User: Which surface of the target does the binder cover?

Advisor: The target is a thioesterase from Cytophagales. The binder, an 81-residue minibinder, pairs its fourth strand with an exposed target strand and lays its helix over nearby side chains and loops. The structures and binding outcomes here are all computed, with no experimental measurement behind them.

User: Here is the target: MDRYYCSFEVRWSDLDANRHLANASYMNYGSHTRIKFLSEYGFPQSKFQEYQIGPVVFNEGFHFFREMMPNEQVYITLELKGASENYMFFHFHHNFYKQDGSHAAFAELYGGWMNLKQRRLTIPPEELVQTLAQMPRTPDFKTLTKDDLKKVRMQPQTELFVP

And the starting binder, our first parent: GTKTYKLRDSNGFEFLLVVERDEDDNVVTISFYFIDPDDGDLFLIVRYTADAKYSDDPDSVLRILANIEKWYLDNYEVIEQ

Predicted structure:
Amino acid sequence: MDRYYCSFEVRWSDLDANRHLANASYMNYGSHTRIKFLSEYGFPQSKFQEYQIGPVVFNEGFHFFREMMPNEQVYITLELKGASENYMFFHFHHNFYKQDGSHAAFAELYGGWMNLKQRRLTIPPEELVQTLAQMPRTPDFKTLTKDDLKKVRMQPQTELFVP
Amino acid sequence: GTKTYKLRDSNGFEFLLVVERDEDDNVVTISFYFIDPDDGDLFLIVRYTADAKYSDDPDSVLRILANIEKWYLDNYEVIEQ
């Protein structure tokens, strides 16, 4: 597979009060692209419910180079930059391209898979591993080591929030 | 220069927001860290960078980060050190 991407039209509702694409909209475009990939390659949202598993993002980084304009058709890619040997942890890249093809933004995130019943990080089921293995890789793909994860590691709290 | 804010959310958790501006390269970076209440260790949650030299309207790109900074200051309690 050469490249995986989704197309979006930048809508006025995606903008903040200053008429710029809100940072939440970049996150939403990325999340939609990830969900669409998983669904198309064998792990639709019903499977997340079946396995009681979900992704957890430990951190994200965003780099903004050019503004994306209202009513512009934009493209958001998805690539696997890294994964631990057992796929428990992942490092994704997203590139955001303007209608003219110029590079508008870059996003990266580290994360892992959570068993939603036990509220613990877990090794993903084989079906999810097979789906993730189909994701196009960056040329400099790297198997994530414990040292790589130390710099970005943050574990979810196990205690429930009580209002 | 660098500006640092200590922030508290509605649940009482504390965070660090670091805004770094490199005027020579026209680059702005915002880093948002969780502060571990047990030992004070910082855990990076998200980092934003504007590198405006590629844009036909550099101020528009820099405003993305200004809007992000404002959002954090509007949505968190700023704690004086």

The first mutant changes binder Thr49 to Val and Tyr54 to Lys. Thr49 pairs with the target backbone at Phe62 and Phe64 and touches His63; Tyr54 rests against target Phe65 and Arg66, hydrogen-bonding through the backbone. Is it correct to say the mutant outperforms the parent?

Advisor: No, it is predicted to underperform. It has no reliable placement on the target, and neither substitution can be blamed alone.

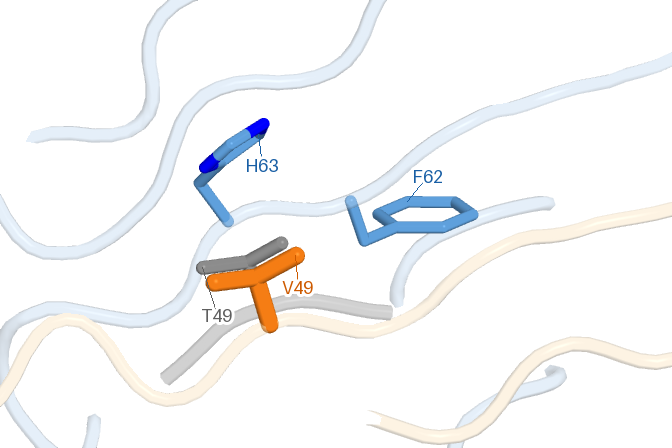
Thr49 to Val near target Phe62 and His63, with the old side chain gray, the new one orange and target residues blue. Only one of the repeated predictions is pictured each time, with dashes for its possible hydrogen bonds; the description keeps to bonds found in a majority of the models.

User: Binder Phe13 grazes target Gln157, and Leu44 grazes target Phe58 and Asn59. Gain, loss or no change from Phe13 to Leu with Leu44 to Ala?

Advisor: A predicted loss, with no dependable pose. Such faint contacts explain little; the smaller side chains may weaken the binder's own packing.

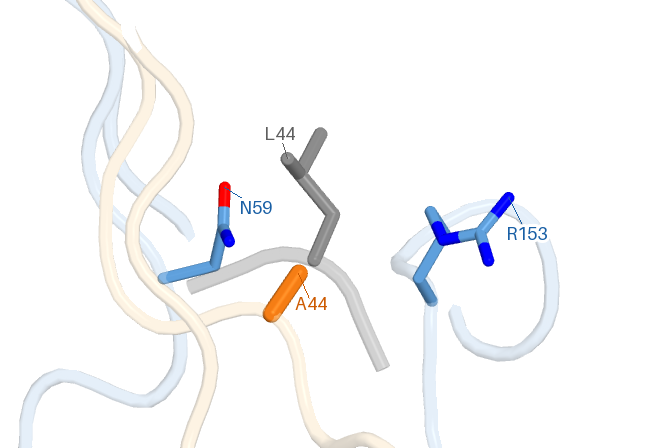
Leu44 to Ala, with target Asn59 and Arg153.

User: Were the binder to carry only Tyr54 to Ser, at that contact with target Phe65 and Arg66, how would it fare?

Advisor: Likely worse than the parent. Its placement becomes uncertain, perhaps because serine is too short to cover Phe65.

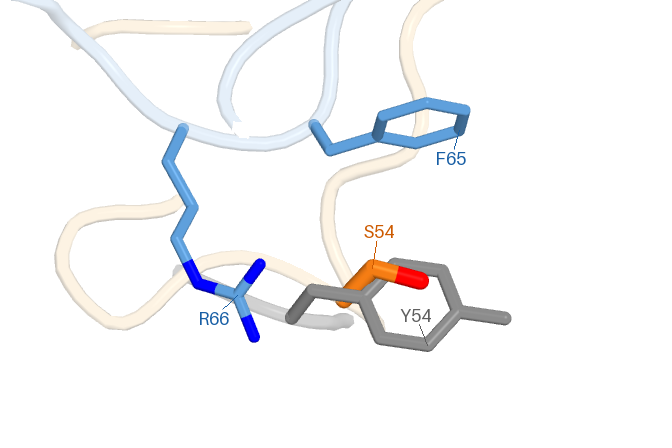
Tyr54 to Ser, laid onto the parent's pose, with target Phe65 and Arg66.

User: Binder Ile45 pairs with the backbone of target Glu60, and Arg63 brushes target His20. Does Ile45 to Phe with Arg63 to Gln reduce affinity?

Advisor: No, predicted affinity seems steady. Phe45 keeps the pairing, adds a backbone hydrogen bond to target Asn59 and touches target Met154, while Gln63 has no lasting contact. The extra contacts bring no net benefit, so the parent stays.

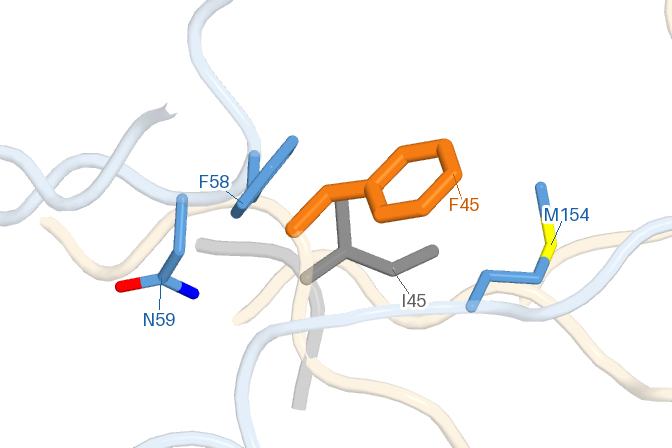
Ile45 to Phe, with target Phe58, Asn59 and Met154.

User: Binder Ser55 lies against target Arg66, and Ser60 against target Glu67. How would you label Ser55 to Thr with Ser60 to Asp: gain, loss or neutral?

Advisor: Loss, by prediction, and no clear pose emerges. Asp60 could be repelled by Glu67, though Thr55 may contribute.

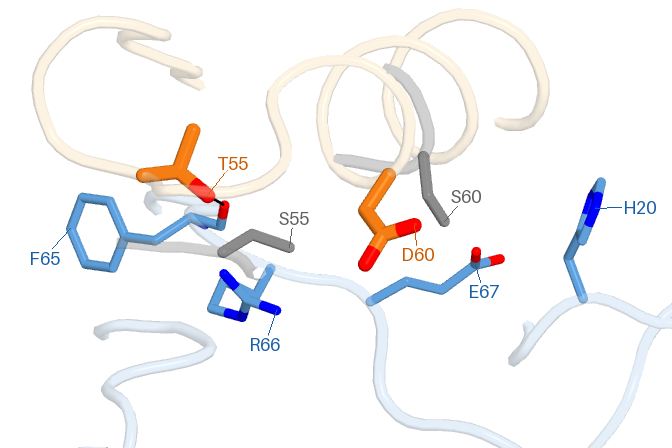
Ser60 to Asp and Ser55 to Thr, with target His20, Phe65, Arg66 and Glu67.

User: Is it correct to say that Ile45 to Arg alone, at the backbone pairing with target Glu60, beats the parent?

Advisor: Correct, and by a large predicted margin, so this mutant becomes the parent. Arg45 shows only the same backbone pairing, so the contacts do not explain the gain. A positive charge near Glu60 might help, but no salt bridge appears.

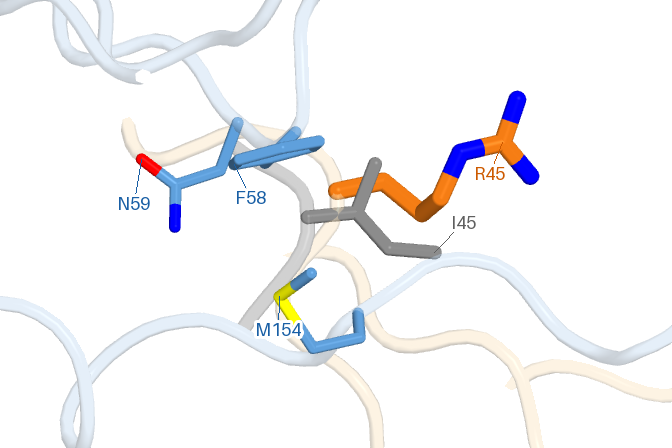
Ile45 to Arg, with target Phe58, Asn59 and Met154.

User: Binder Thr49 sits beside target His63, and Ile64 touches target Phe64 and Glu67. Gain, loss or no change from Thr49 to Tyr with Ile64 to Trp?

Advisor: A large predicted loss, leaving no trustworthy pose. Either bulky ring could crowd the interface.

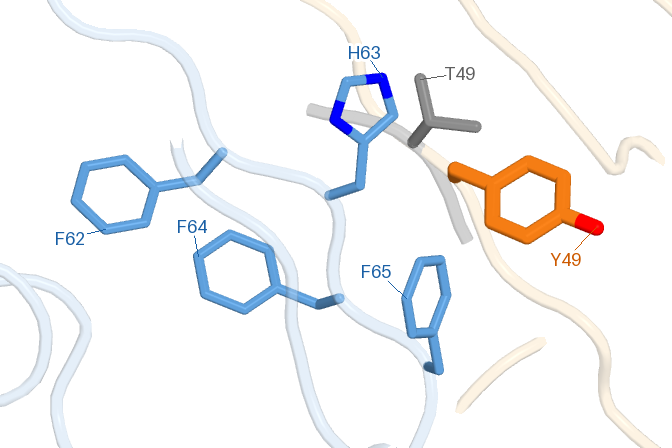
Thr49 to Tyr, with target Phe62, His63, Phe64 and Phe65.

User: Binder Asp41 forms a salt bridge with target Arg153, Leu44 skims target Phe58 and Asn59, and Ile68 meets target Asn23 and Phe64. How would Asp41 to Glu, Leu44 to Lys and Ile68 to Met fare together?

Advisor: Likely much worse than the parent, with no settled binding mode. A disturbed salt bridge or poorer hydrophobic packing could each be responsible.

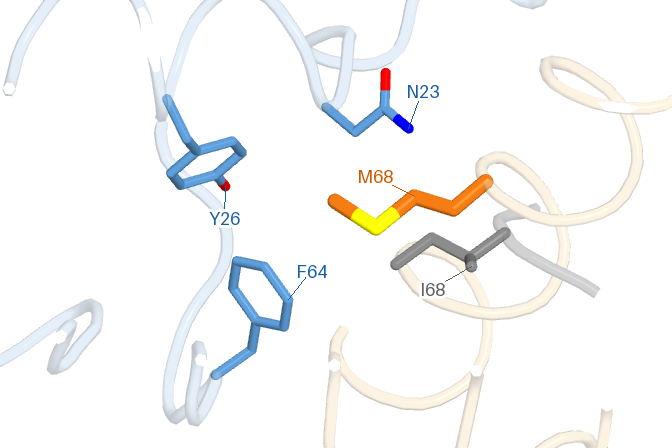
Ile68 to Met, with target Asn23, Tyr26 and Phe64.

User: Binder Phe43 leans on target Arg153, Arg45 pairs with target Glu60, and Ser55 lightly touches target Phe65 and Arg66. Do Phe43 to Asp, Arg45 to Ser and Ser55 to Leu reduce affinity?

Advisor: Yes, predicted affinity falls sharply. Asp43 touches target Met154, Ser45 keeps the pairing, Leu55 meets Phe65, and binder Asp56 gains a salt bridge to Arg66. Losing the helpful arginine plausibly outweighs these contacts, though its effect is not isolated here.

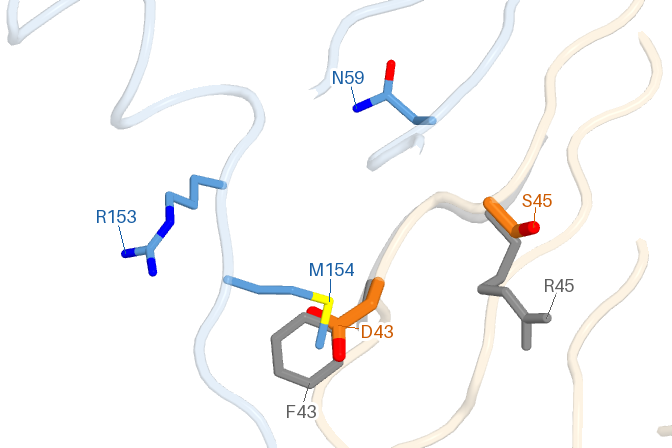
Arg45 to Ser and Phe43 to Asp, with target Asn59, Arg153 and Met154.

User: Binder Arg45 and Arg47 both pair with the backbone of target Glu60, Arg47 also with Phe62, and Ala50 just reaches target Phe64. What label fits Arg45 to Ser, Arg47 to Leu and Ala50 to Ile?

Advisor: A large predicted loss, without a credible pose. Removing two positive charges near Glu60 may hurt, as may the added bulk of Ile50.

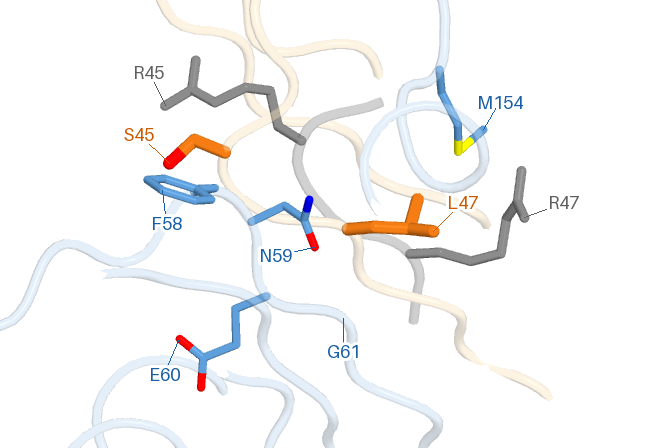
Arg47 to Leu and Arg45 to Ser, with target Phe58, Asn59, Glu60, Gly61 and Met154.

User: Binder Asp51 pairs with target Phe64 and touches Phe65, Ser60 meets target Glu67, and Ile68 meets target Asn23 and Phe64. Is it correct that Asp51 to Glu, Ser60 to Ala and Ile68 to Val outperform the parent?

Advisor: Correct, the mutant is predicted to bind better and becomes the parent. Glu51 and Ala60 keep their predecessors' contacts, while Val68 keeps only Asn23. The pose shifts, moving binder Phe43 from target Arg153 to Met154. Smaller helix side chains may allow a better fit, but no single substitution earns the credit.

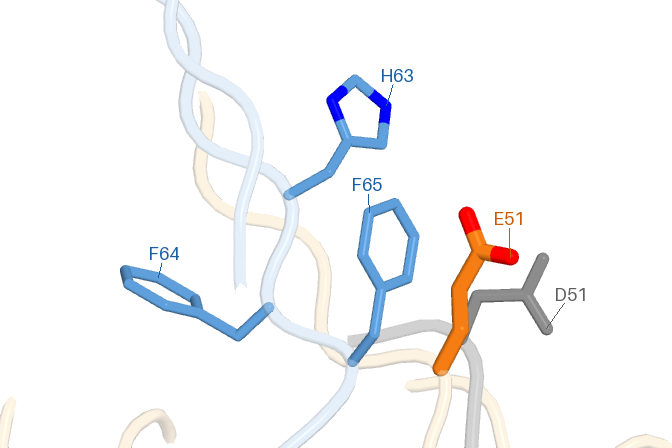
Asp51 to Glu, with target His63, Phe64 and Phe65.

User: Gain, loss or no change from binder Thr49 to Ile, where the strand pairs with target Phe62 and Phe64 beside His63?

Advisor: No predicted change, so Thr49 stays. Isoleucine preserves all those contacts, suggesting that the hydroxyl is dispensable in this parent. Both residues branch close to the backbone, which suits a strand.

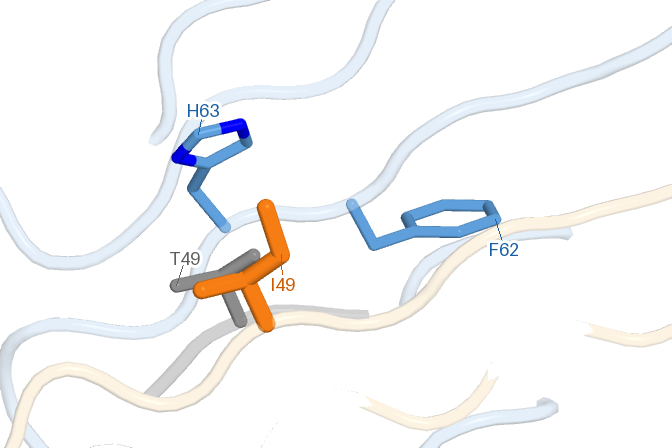
Thr49 to Ile, with target Phe62 and His63.

User: Binder Asp24 has no stable target contact, while Tyr54 touches target Phe65 and hydrogen-bonds to Arg66 through the backbone. How would Asp24 to Asn with Tyr54 to Lys fare?

Advisor: Likely better than the parent, which it replaces. Asn24 still makes no steady contact, and Lys54 keeps Phe65 but loses the Arg66 bond. As the pose shifts, binder Glu51 settles against target His63 and Phe64, Ser55 hydrogen-bonds to the Phe65 backbone, and binder Asp57 moves away from the like charge of target Glu67. Lysine's long chain may stand in for the ring. However, Lys54 also appears in the unsuccessful first mutant, so its companions or the surrounding sequence seem to matter.

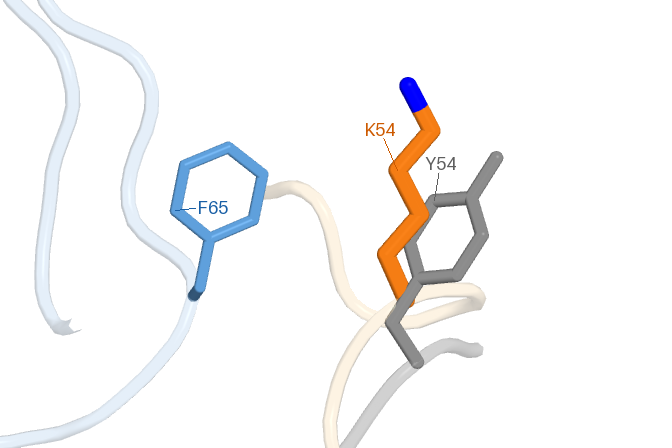
Tyr54 to Lys beside target Phe65, with the old binder laid onto the new pose.

User: Binder Leu65 sits against target Phe64, and Lys70 grazes target Asn18. Does Leu65 to Phe with Lys70 to Arg reduce affinity?

Advisor: Yes, computed affinity drops steeply and the pose is uncertain. Crowding against target Phe64 is plausible, although Arg70 cannot be excluded.

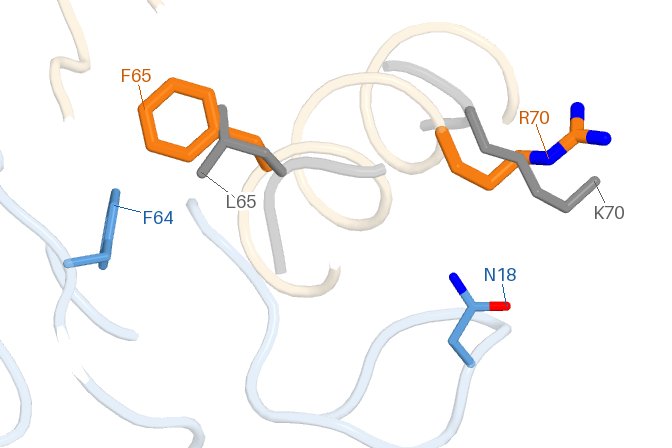
Leu65 to Phe and Lys70 to Arg, with target Asn18 and Phe64.

User: Binder Ala60 touches target Glu67. Would you label Ala60 to Phe a gain, a loss or neutral?

Advisor: A large predicted loss, with no convincing placement. Serine and alanine both fit here, so the ring probably needs more room than the site offers.

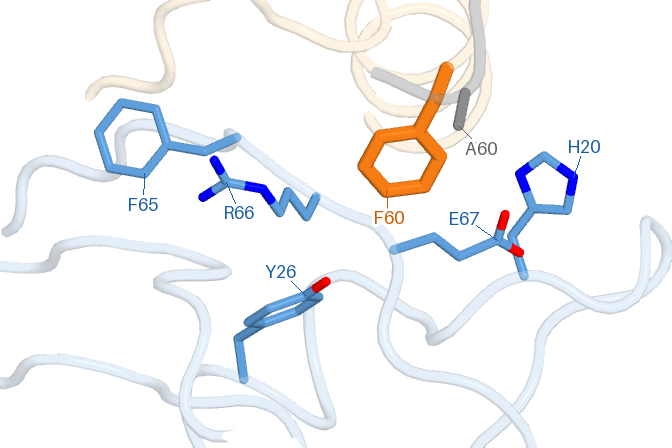
Ala60 to Phe, with target His20, Tyr26, Phe65, Arg66 and Glu67.

User: Binder Phe43 now rests on target Pro156, and Arg63 brushes target Glu67. Glu51 hydrogen-bonds to target His63, pairs with Phe64 and touches Phe65. Is it correct that Phe43 to Tyr, Glu51 to Lys and Arg63 to Leu improve on the parent?

Advisor: No, the mutant is predicted to underperform badly and finds no reliable pose. Reversing the charge beside His63 is one possible cause among the three substitutions.

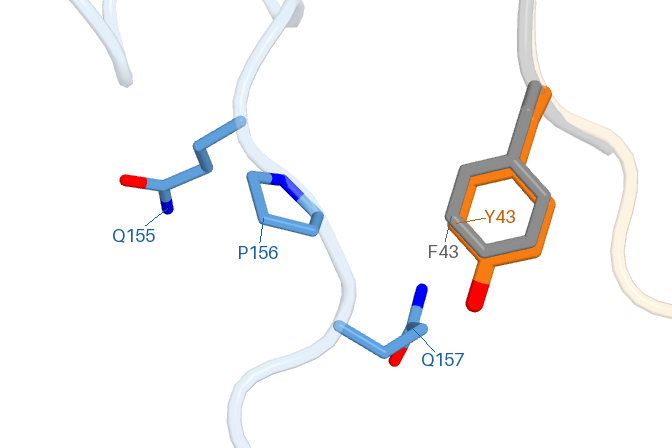
Phe43 to Tyr, laid onto the parent's pose, with target Gln155, Pro156 and Gln157.

User: From those same contacts, gain, loss or no change with binder Phe43 to Asn and Glu51 to Val?

Advisor: A large predicted loss. Asn43 hydrogen-bonds to target Arg153, but Val51 holds no steady contact. Binder Lys54 also leaves target Phe65, and Val61 leaves target Phe64. This end of the interface seems to loosen, though either substitution could contribute.

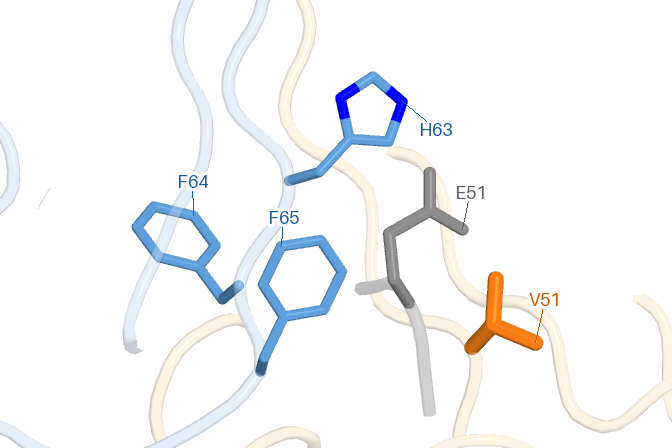
Glu51 to Val, with target His63, Phe64 and Phe65.

User: Which design is best overall?

Advisor: The one carrying Asp24 to Asn, Ile45 to Arg, Asp51 to Glu, Tyr54 to Lys, Ser60 to Ala and Ile68 to Val. It is predicted to bind far better than the start, with a confidently modelled interface.

Its sequence is: GTKTYKLRDSNGFEFLLVVERDENDNVVTISFYFIDPDDGDLFLRVRYTAEAKKSDDPDAVLRILANVEKWYLDNYEVIEQ

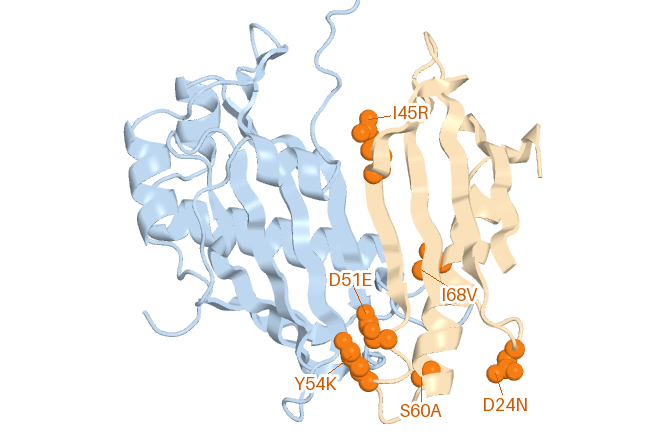
The final complex, with the target pale blue, the binder pale orange and side chains that differ from the start as orange spheres.

User: What does this target want from a binder?

Advisor: The predictions favor a strand that pairs with target Glu60, Phe62 and Phe64 through binder positions 45, 47, 49 and 51. Arginine at 45 is the clearest single gain, threonine or isoleucine suits 49, and an acidic residue at 51 sits well by target His63.

Around that strand, the favored design covers target Phe62 and Phe64 with binder Val46, Tyr48, Val61, Ile64 and Leu65. It keeps Phe43 against target Pro156, a long side chain at 54 against target Phe65, and a small one at 60 by target Glu67.

The predictions argue against Phe at binder position 60 and Ser at 54. Less certainly, since these come with other substitutions, they disfavor larger rings at 49, 64 and 65, Asp at 60, and giving up Phe43, the strand's arginines or the acid at 51.